Designing a minibinder for an OmpR/PhoB-type domain

The starting design is a helical minibinder of 67 residues that settles into no reliable position on its target, an OmpR/PhoB-type domain-containing protein from Bacteriovoracales. All structures and effects on binding here are computed, and none has been tested experimentally.

Target sequence: MNMHAYDNDKATGEKQLSFRNLTLDPQNRFALVDDRKIELTKTEYKILYFLLSGGKRIYPREQLVEYIWGDVEVANKTVNTHLTHLRHKTKGVDFRIRINRNNQICLHDL

Starting binder: QLTDQEEIVIYFFLFLVYIGSKKKGKKILEEAERLFKNGEYDEIQDLLDSQDDAFIREFLKFLEEFQ

A model of the two together, with the target as the first chain:
Amino acid sequence: MNMHAYDNDKATGEKQLSFRNLTLDPQNRFALVDDRKIELTKTEYKILYFLLSGGKRIYPREQLVEYIWGDVEVANKTVNTHLTHLRHKTKGVDFRIRINRNNQICLHDL
Amino acid sequence: QLTDQEEIVIYFFLFLVYIGSKKKGKKILEEAERLFKNGEYDEIQDLLDSQDDAFIREFLKFLEEFQ
Repeated sequence: MNMHAYDNDKATGEKQLSFRNLTLDPQNRFALVDDRKIELTKTEYKILYFLLSGGKRIYPREQLVEYIWGDVEVANKTVNTHLTHLRHKTKGVDFRIRINRNNQICLHDL
Repeated sequence: QLTDQEEIVIYFFLFLVYIGSKKKGKKILEEAERLFKNGEYDEIQDLLDSQDDAFIREFLKFLEEFQ
């Protein structure tokens, strides 16, 4: 599966995205890790979509927060809780989602 | 103000102390302390992420209780 768009997405503009062994399906808000289907919350889906669609490996925390919650201040615990849930659900991916010491969200190979 | 990384590391340590004298918790705490002394904070996140489903569920419940 590649990142090319499905023709069926009219109003959303969101498309199926793949990175390594993870595939993200916008129509039903789930992920596949290899063949294992994972149901995502709305926030978890948005996090993965942001990270996979952005074309970068490193993102400032503030950029993610603005994407998901808009221009509102969000506690560190809220971000950490959502990321920990997401990492837990997606066990088996062959990459890492980390927060570095500069408060950036990073995609690491391996 | 704490960064996101500092916060997750601090809460992980607090949780390890909270679960106390359980044999598994003591081993994890010793490894986390070793990594912390070496400044290997990314590896502490990996240590947390490597724990089993039950551990992660309890950790997240702990986070919610301490706001």

Each mutant is made from the current lead, the best design so far, and compared with it. Mutated positions always belong to the binder.

1. What does D to R at position 46 do? The predicted effect is negative. The mutation reverses a charge in helix 3, but neither design docks reliably, so contacts cannot explain the drop. The starting design stays the current lead.

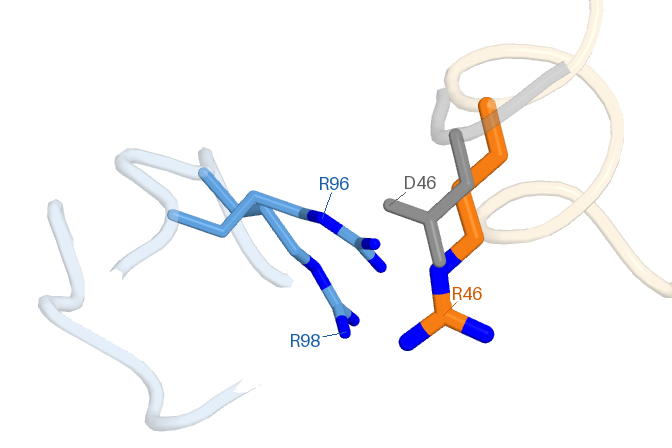
D to R at position 46 with target R96 and R98; in close-ups the old side chain is gray, the new one orange and target residues blue. Dashes in these pictures mark polar contacts in a single prediction; the text goes by what most predictions agree on, which may be fewer bonds.

2. What about D to P at position 46 with D to T at loop position 52? The pair is predicted to be neutral and is not kept. Proline usually strains a helix, but there is no defined interface here for it to disturb.

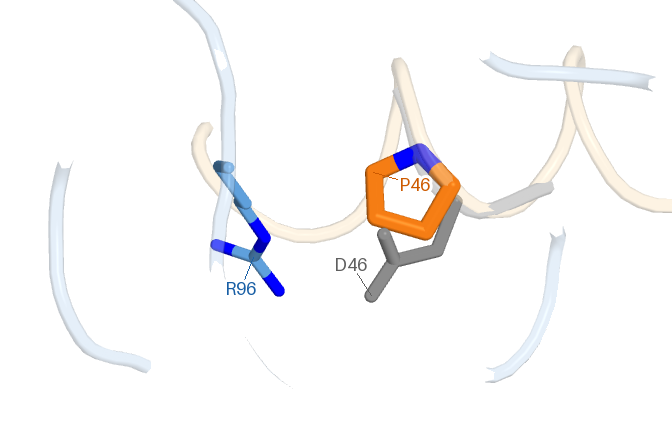
D to P at position 46, superimposed, with target R96.

3. How do D to V at position 46 and D to Y at position 49 fare? They are predicted to be tolerated, without gain, and are set aside. Trading these helix 3 acids for uncharged side chains leaves the binder's placement uncertain.

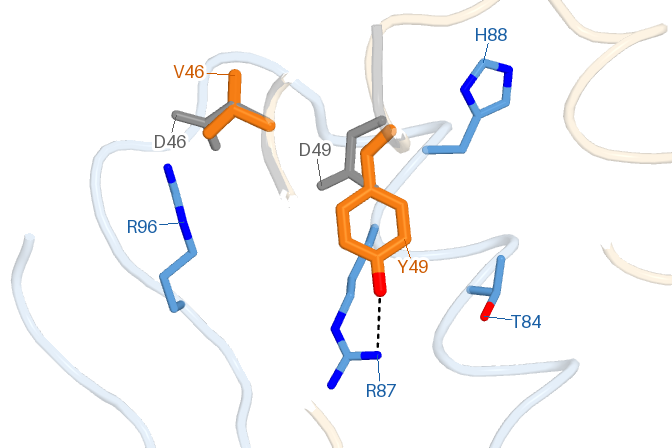
D to V at position 46 and D to Y at position 49, superimposed, with target T84, R87, H88 and R96.

4. Does Q to E at position 67 matter? Computed binding hardly moves. An extra negative charge on the last residue yields no dependable pose, and Q stays.

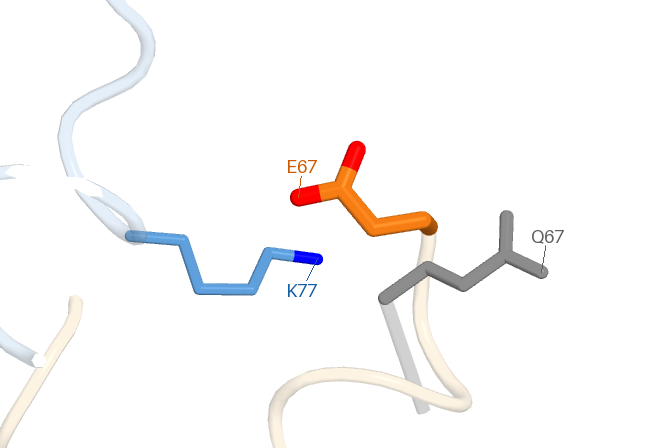
Q to E at position 67 with target K77.

5. What follows from D to M at position 42 and F to Q at position 59? Computed binding goes down, and both are dropped. Helix 3 loses an acid and helix 4 an aromatic ring, but no trustworthy contacts show which matters.

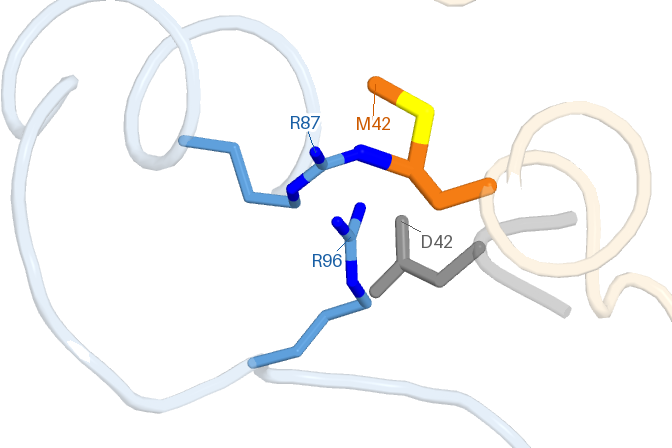
D to M at position 42, superimposed, with target R87 and R96.

6. What happens with Q to D at position 5 and L to I at position 60? The pair is predicted to be beneficial and becomes the current lead. A defined pose appears. In helix 1, D5 rests against target R98 and I99 and hydrogen bonds to the I99 backbone. In helix 4, I60 lies against target T81, T84 and H85. An acid near arginine and a branched hydrocarbon against a helix both seem suitable, though their contributions cannot be separated.

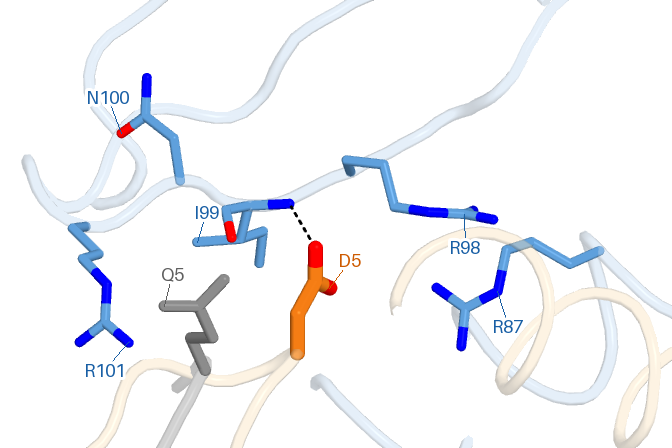
Q to D at position 5 with target R87, R98, I99, N100 and R101.

7. How do T to S at position 3 and F to N at position 66 compare? The predicted effect is positive, and both are carried forward. S3, in the opening loop, touches target N100 and R101 as threonine did, while binder E6 newly meets R101. Position 66 in helix 4 has no lasting target contact either way. The smaller serine may let its neighbors settle closer, but neither mutation is tested alone.

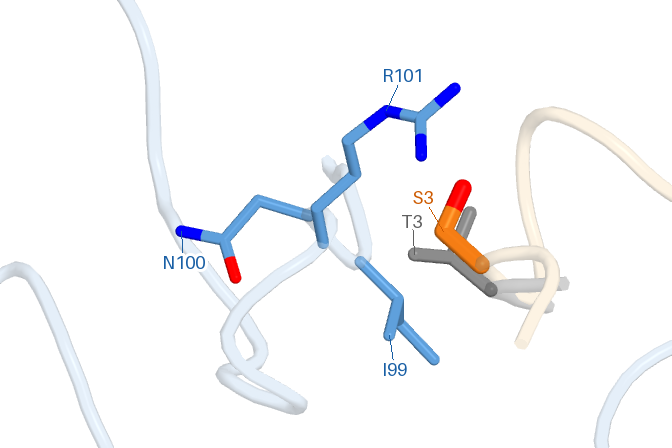
T to S at position 3 with target I99, N100 and R101.

8. What does Q to L at position 45 bring? Computed binding goes up, making this mutant the current lead. The glutamine in helix 3 touched target R87 and R98 and hydrogen bonded to R87, whereas leucine keeps only the R98 contact. Lost contacts do not explain a gain, but leucine may stabilize the helix or better suit the hydrocarbon stem of R98.

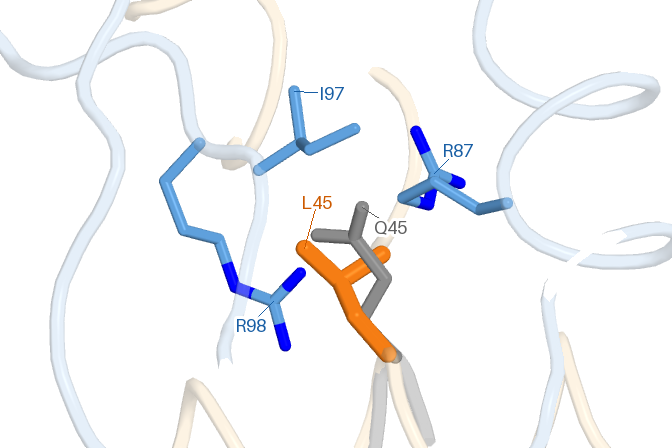
Q to L at position 45 with target R87, I97 and R98.

9. What of I to A at position 8 with I to Y at position 56? They are predicted to be severely damaging and are discarded. I8 in helix 1 lay against target N80, and I56 in helix 4 against target H88. The mutant has no reliable pose, perhaps because alanine leaves a gap, tyrosine crowds its site, or both.

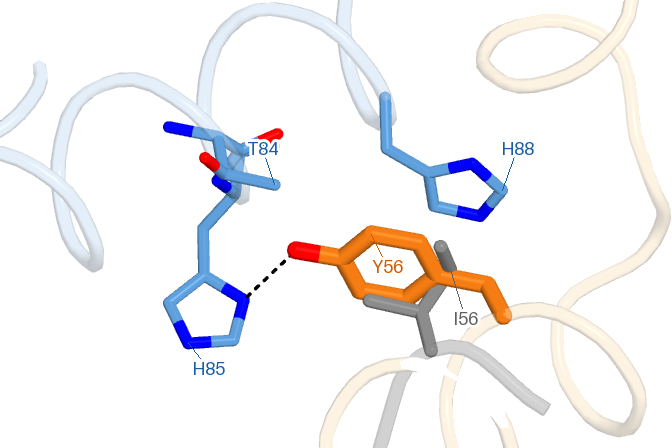
I to Y at position 56 with target T84, H85 and H88.

10. How do D to Q at position 42 and L to F at position 45 play out? Computed binding goes down sharply, so the current lead stands. D42 formed salt bridges with target R96 and R98 and a backbone hydrogen bond with R98, while Q42 merely touches R96. F45 reaches target R87 as well as R98, but binder E43 loses its salt bridge to R96, and D46 its bridge to R98. The lost charge, the bulky ring or both probably disrupt this network.

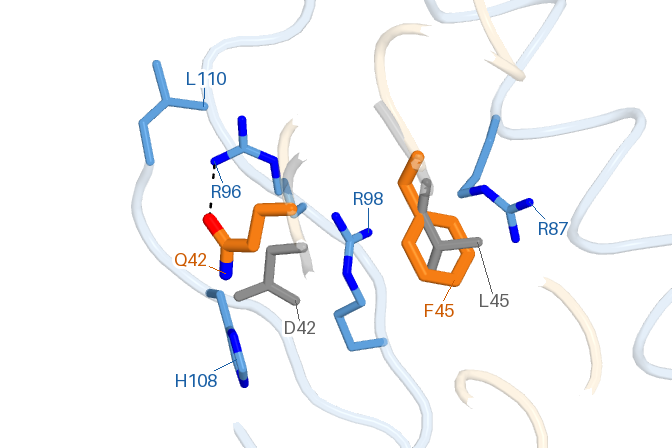
D to Q at position 42 and L to F at position 45 with target R87, R96 and R98.

11. What is the effect of D to E at both positions 4 and 5? It is predicted to be strongly deleterious, and the aspartates stay. E4 keeps the salt bridge to target R61, trading close packing there for contact with N76 and N80. E5 keeps its predecessor's contacts and adds a salt bridge to target R98, while binder S3 leaves target N100. The contacts do not readily explain so large a loss, although longer side chains may displace the start of helix 1.

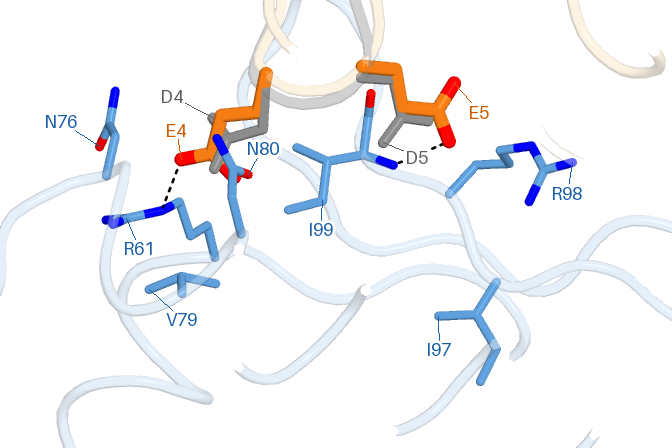
D to E at positions 4 and 5 with target R61, N76, N80, R98 and I99.

12. What comes of E to R at position 7, D to E at position 42, D to P at position 46 and D to N at position 53? The predicted effect is strongly negative, and none is kept. Binder E7 only grazed target N80, but D42 and D46 paired with target R96 and R98, and D53 hydrogen bonded to H88. The pose dissolves. Proline, tolerated before there was an interface, now removes salt bridges, though any of these mutations could contribute.

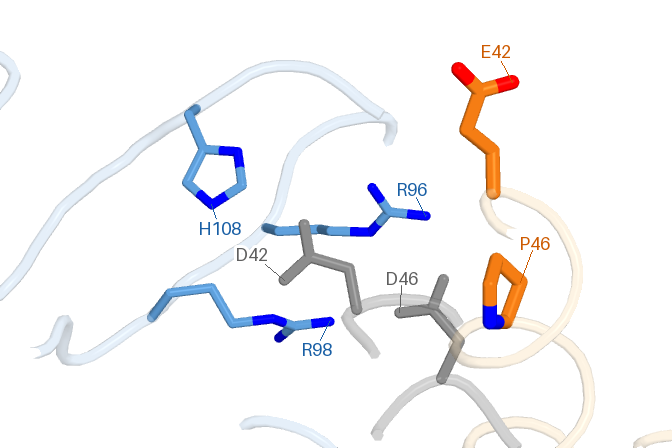
D to E at position 42 and D to P at position 46, superimposed, with target R96, R98 and H108.

13. And D to Y at position 4, D to F at position 5, I to V at position 8 and D to N at position 49? Computed binding goes down steeply, and the set is rejected. Binder D4 paired with target R61, D5 bonded to the I99 backbone, I8 touched N80 and D49 paired with R87. No stable placement survives, plausibly because so much negative charge is withdrawn from an arginine-rich surface.

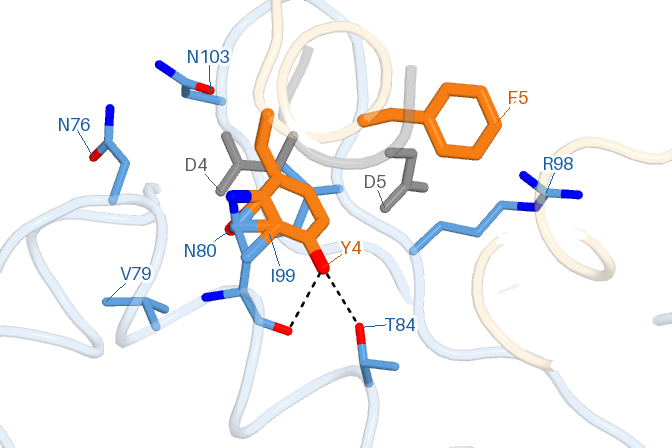
D to Y at position 4 and D to F at position 5 with target N76, N80, R98 and I99.

14. What results from E to D at position 6, D to E at position 49, D to T at position 53 and Q to I at position 67? The combination is predicted to be highly damaging and is dropped. The original residues met target R101, R87, H88 and K77, respectively, and the mutant no longer docks reliably. D6 may be too short for its salt bridge, or T53 may miss its hydrogen bond, but no cause is isolated.

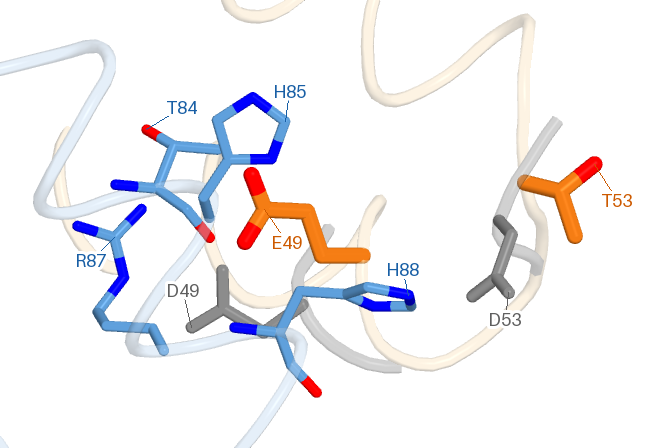
D to E at position 49 and D to T at position 53, superimposed, with target T84, H85, R87 and H88.

15. How about E to Q at positions 7 and 40, D to E at position 49 and L to M at position 63? This mutant is predicted to be advantageous and becomes the current lead. E49 retains the contacts with target R87 and H88 and adds a salt bridge to R98. M63 in helix 4 reaches target N80, where leucine had no steady partner. Q7 brushes target N76 and N80, and loop residue Q40 makes no lasting contact. Binder D5 gains a salt bridge to R87 but stops packing against I99, and S3 leaves R101. Added reach at 49 and 63 may explain the gain, which also suggests that E49 alone was not the previous mutant's problem.

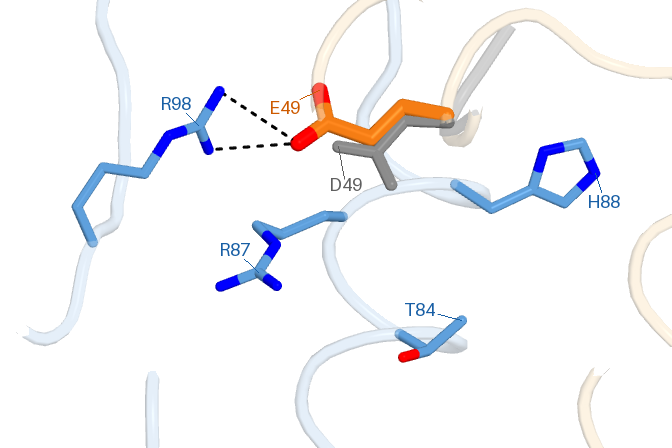
D to E at position 49 with target T84, R87, H88 and R98.

16. What do I to V at position 44 and E to L at position 64 do? The predicted effect is sharply negative, and neither is retained. The pose is lost. Leucine cannot make the hydrogen bond that E64 in helix 4 formed with target T81. I44 in helix 3 had no steady target contact, but shortening it might loosen the binder's fold.

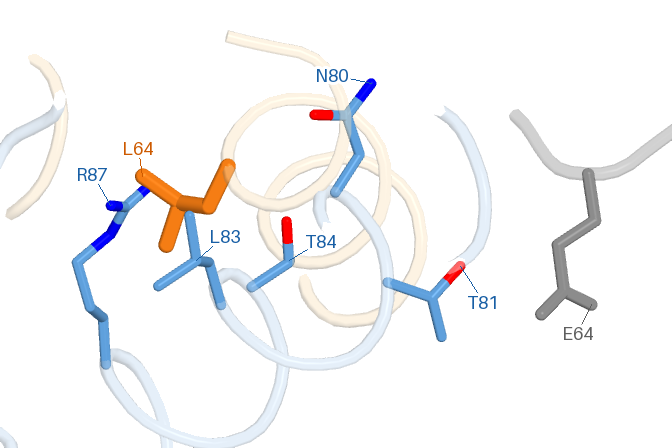
E to L at position 64, superimposed, with target N80, T81 and T84.

17. Do V to G at position 17 and S to N at position 50 change anything? They are predicted to be neutral, leaving the current lead in place. Position 17 in helix 1 holds no target residue, and position 50 in helix 3 only skims target K91 with either side chain. Both appear peripheral to the interface.

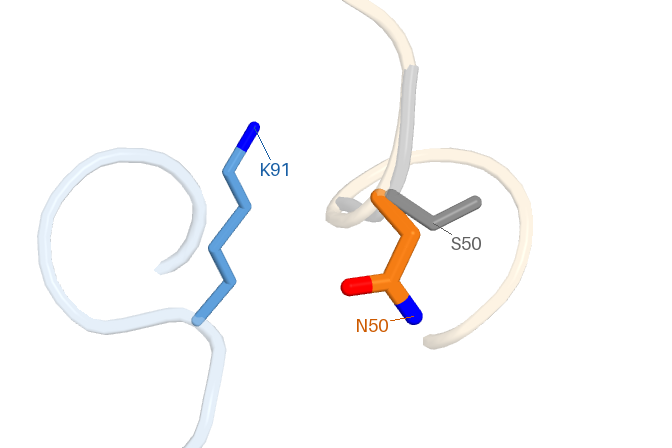
S to N at position 50 with target K91.

18. What happens with S to T at position 3, D to E at position 4, E to D at position 49 and M to L at position 63? Computed binding goes down heavily, and the mutant is discarded. T3 touches target N100 and R101 but lacks serine's hydrogen bond to the I99 backbone. E4 keeps its contacts and adds target N80. D49 no longer bridges to target R98, and L63 gives up N80 and only grazes T81. Binder D5 also loses its R87 salt bridge, and E6 its packing against R101. Undoing earlier mutations probably costs something, and E4 again appears in a much poorer mutant, though never alone.

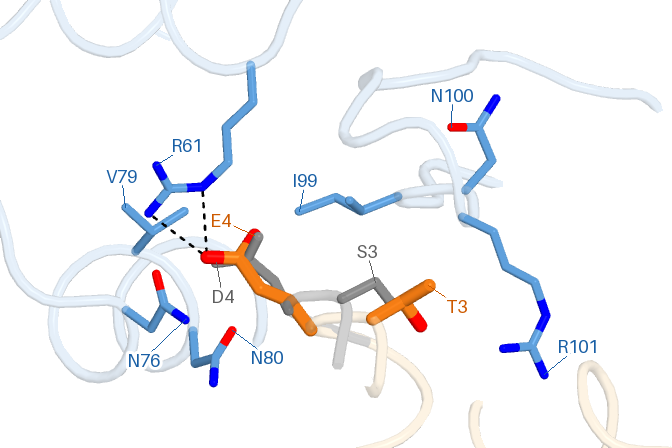
S to T at position 3 and D to E at position 4 with target R61, N80, I99, N100 and R101.

The best design overall is mutant 15, which also carries the mutations of mutants 6, 7 and 8. It has a confidently modeled interface and is predicted to bind far better than the start.

Final binder: QLSDDEQIVIYFFLFLVYIGSKKKGKKILEEAERLFKNGQYDEILDLLESQDDAFIREFIKFMEENQ

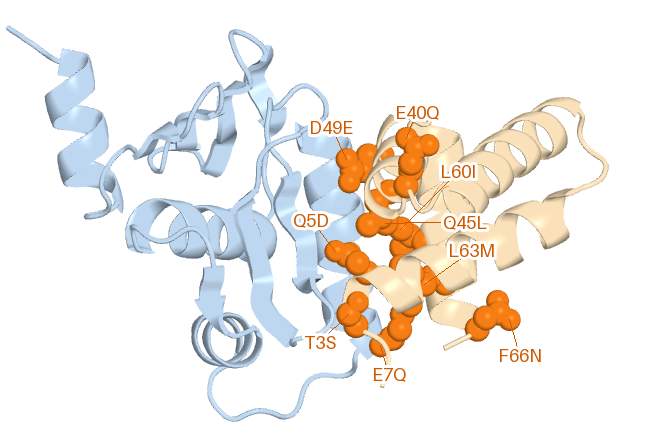
The final complex, with the target pale blue, the binder pale orange and side chains that differ from the start as orange spheres.

For this target, the predictions favor an acidic binder face with side chains of suitable length. Binder D4, D5 and E6 pair with target R61, R87 and R101, respectively, while S3 and D5 hydrogen bond to the I99 backbone. On helix 3, D42, E43, D46 and E49 engage the cluster of target R87, R96 and R98, with leucine preferred to glutamine at 45. The better designs have short aspartates at 4 and 5 and the longer glutamate at 49.

Along the target helix from N80 to H88, the predictions favor moderately sized nonpolar residues at binder I8, I56, I60 and M63, alongside F59 against T84. Hydrogen bonds from binder D53 to H88 and E64 to T81 flank this patch. The models argue against removing interface acids, lengthening D4 and D5, placing proline at 46 or adding aromatic bulk at 4, 5, 45 or 56. Most of these cautions come from combined mutations, so they are less certain for any single position.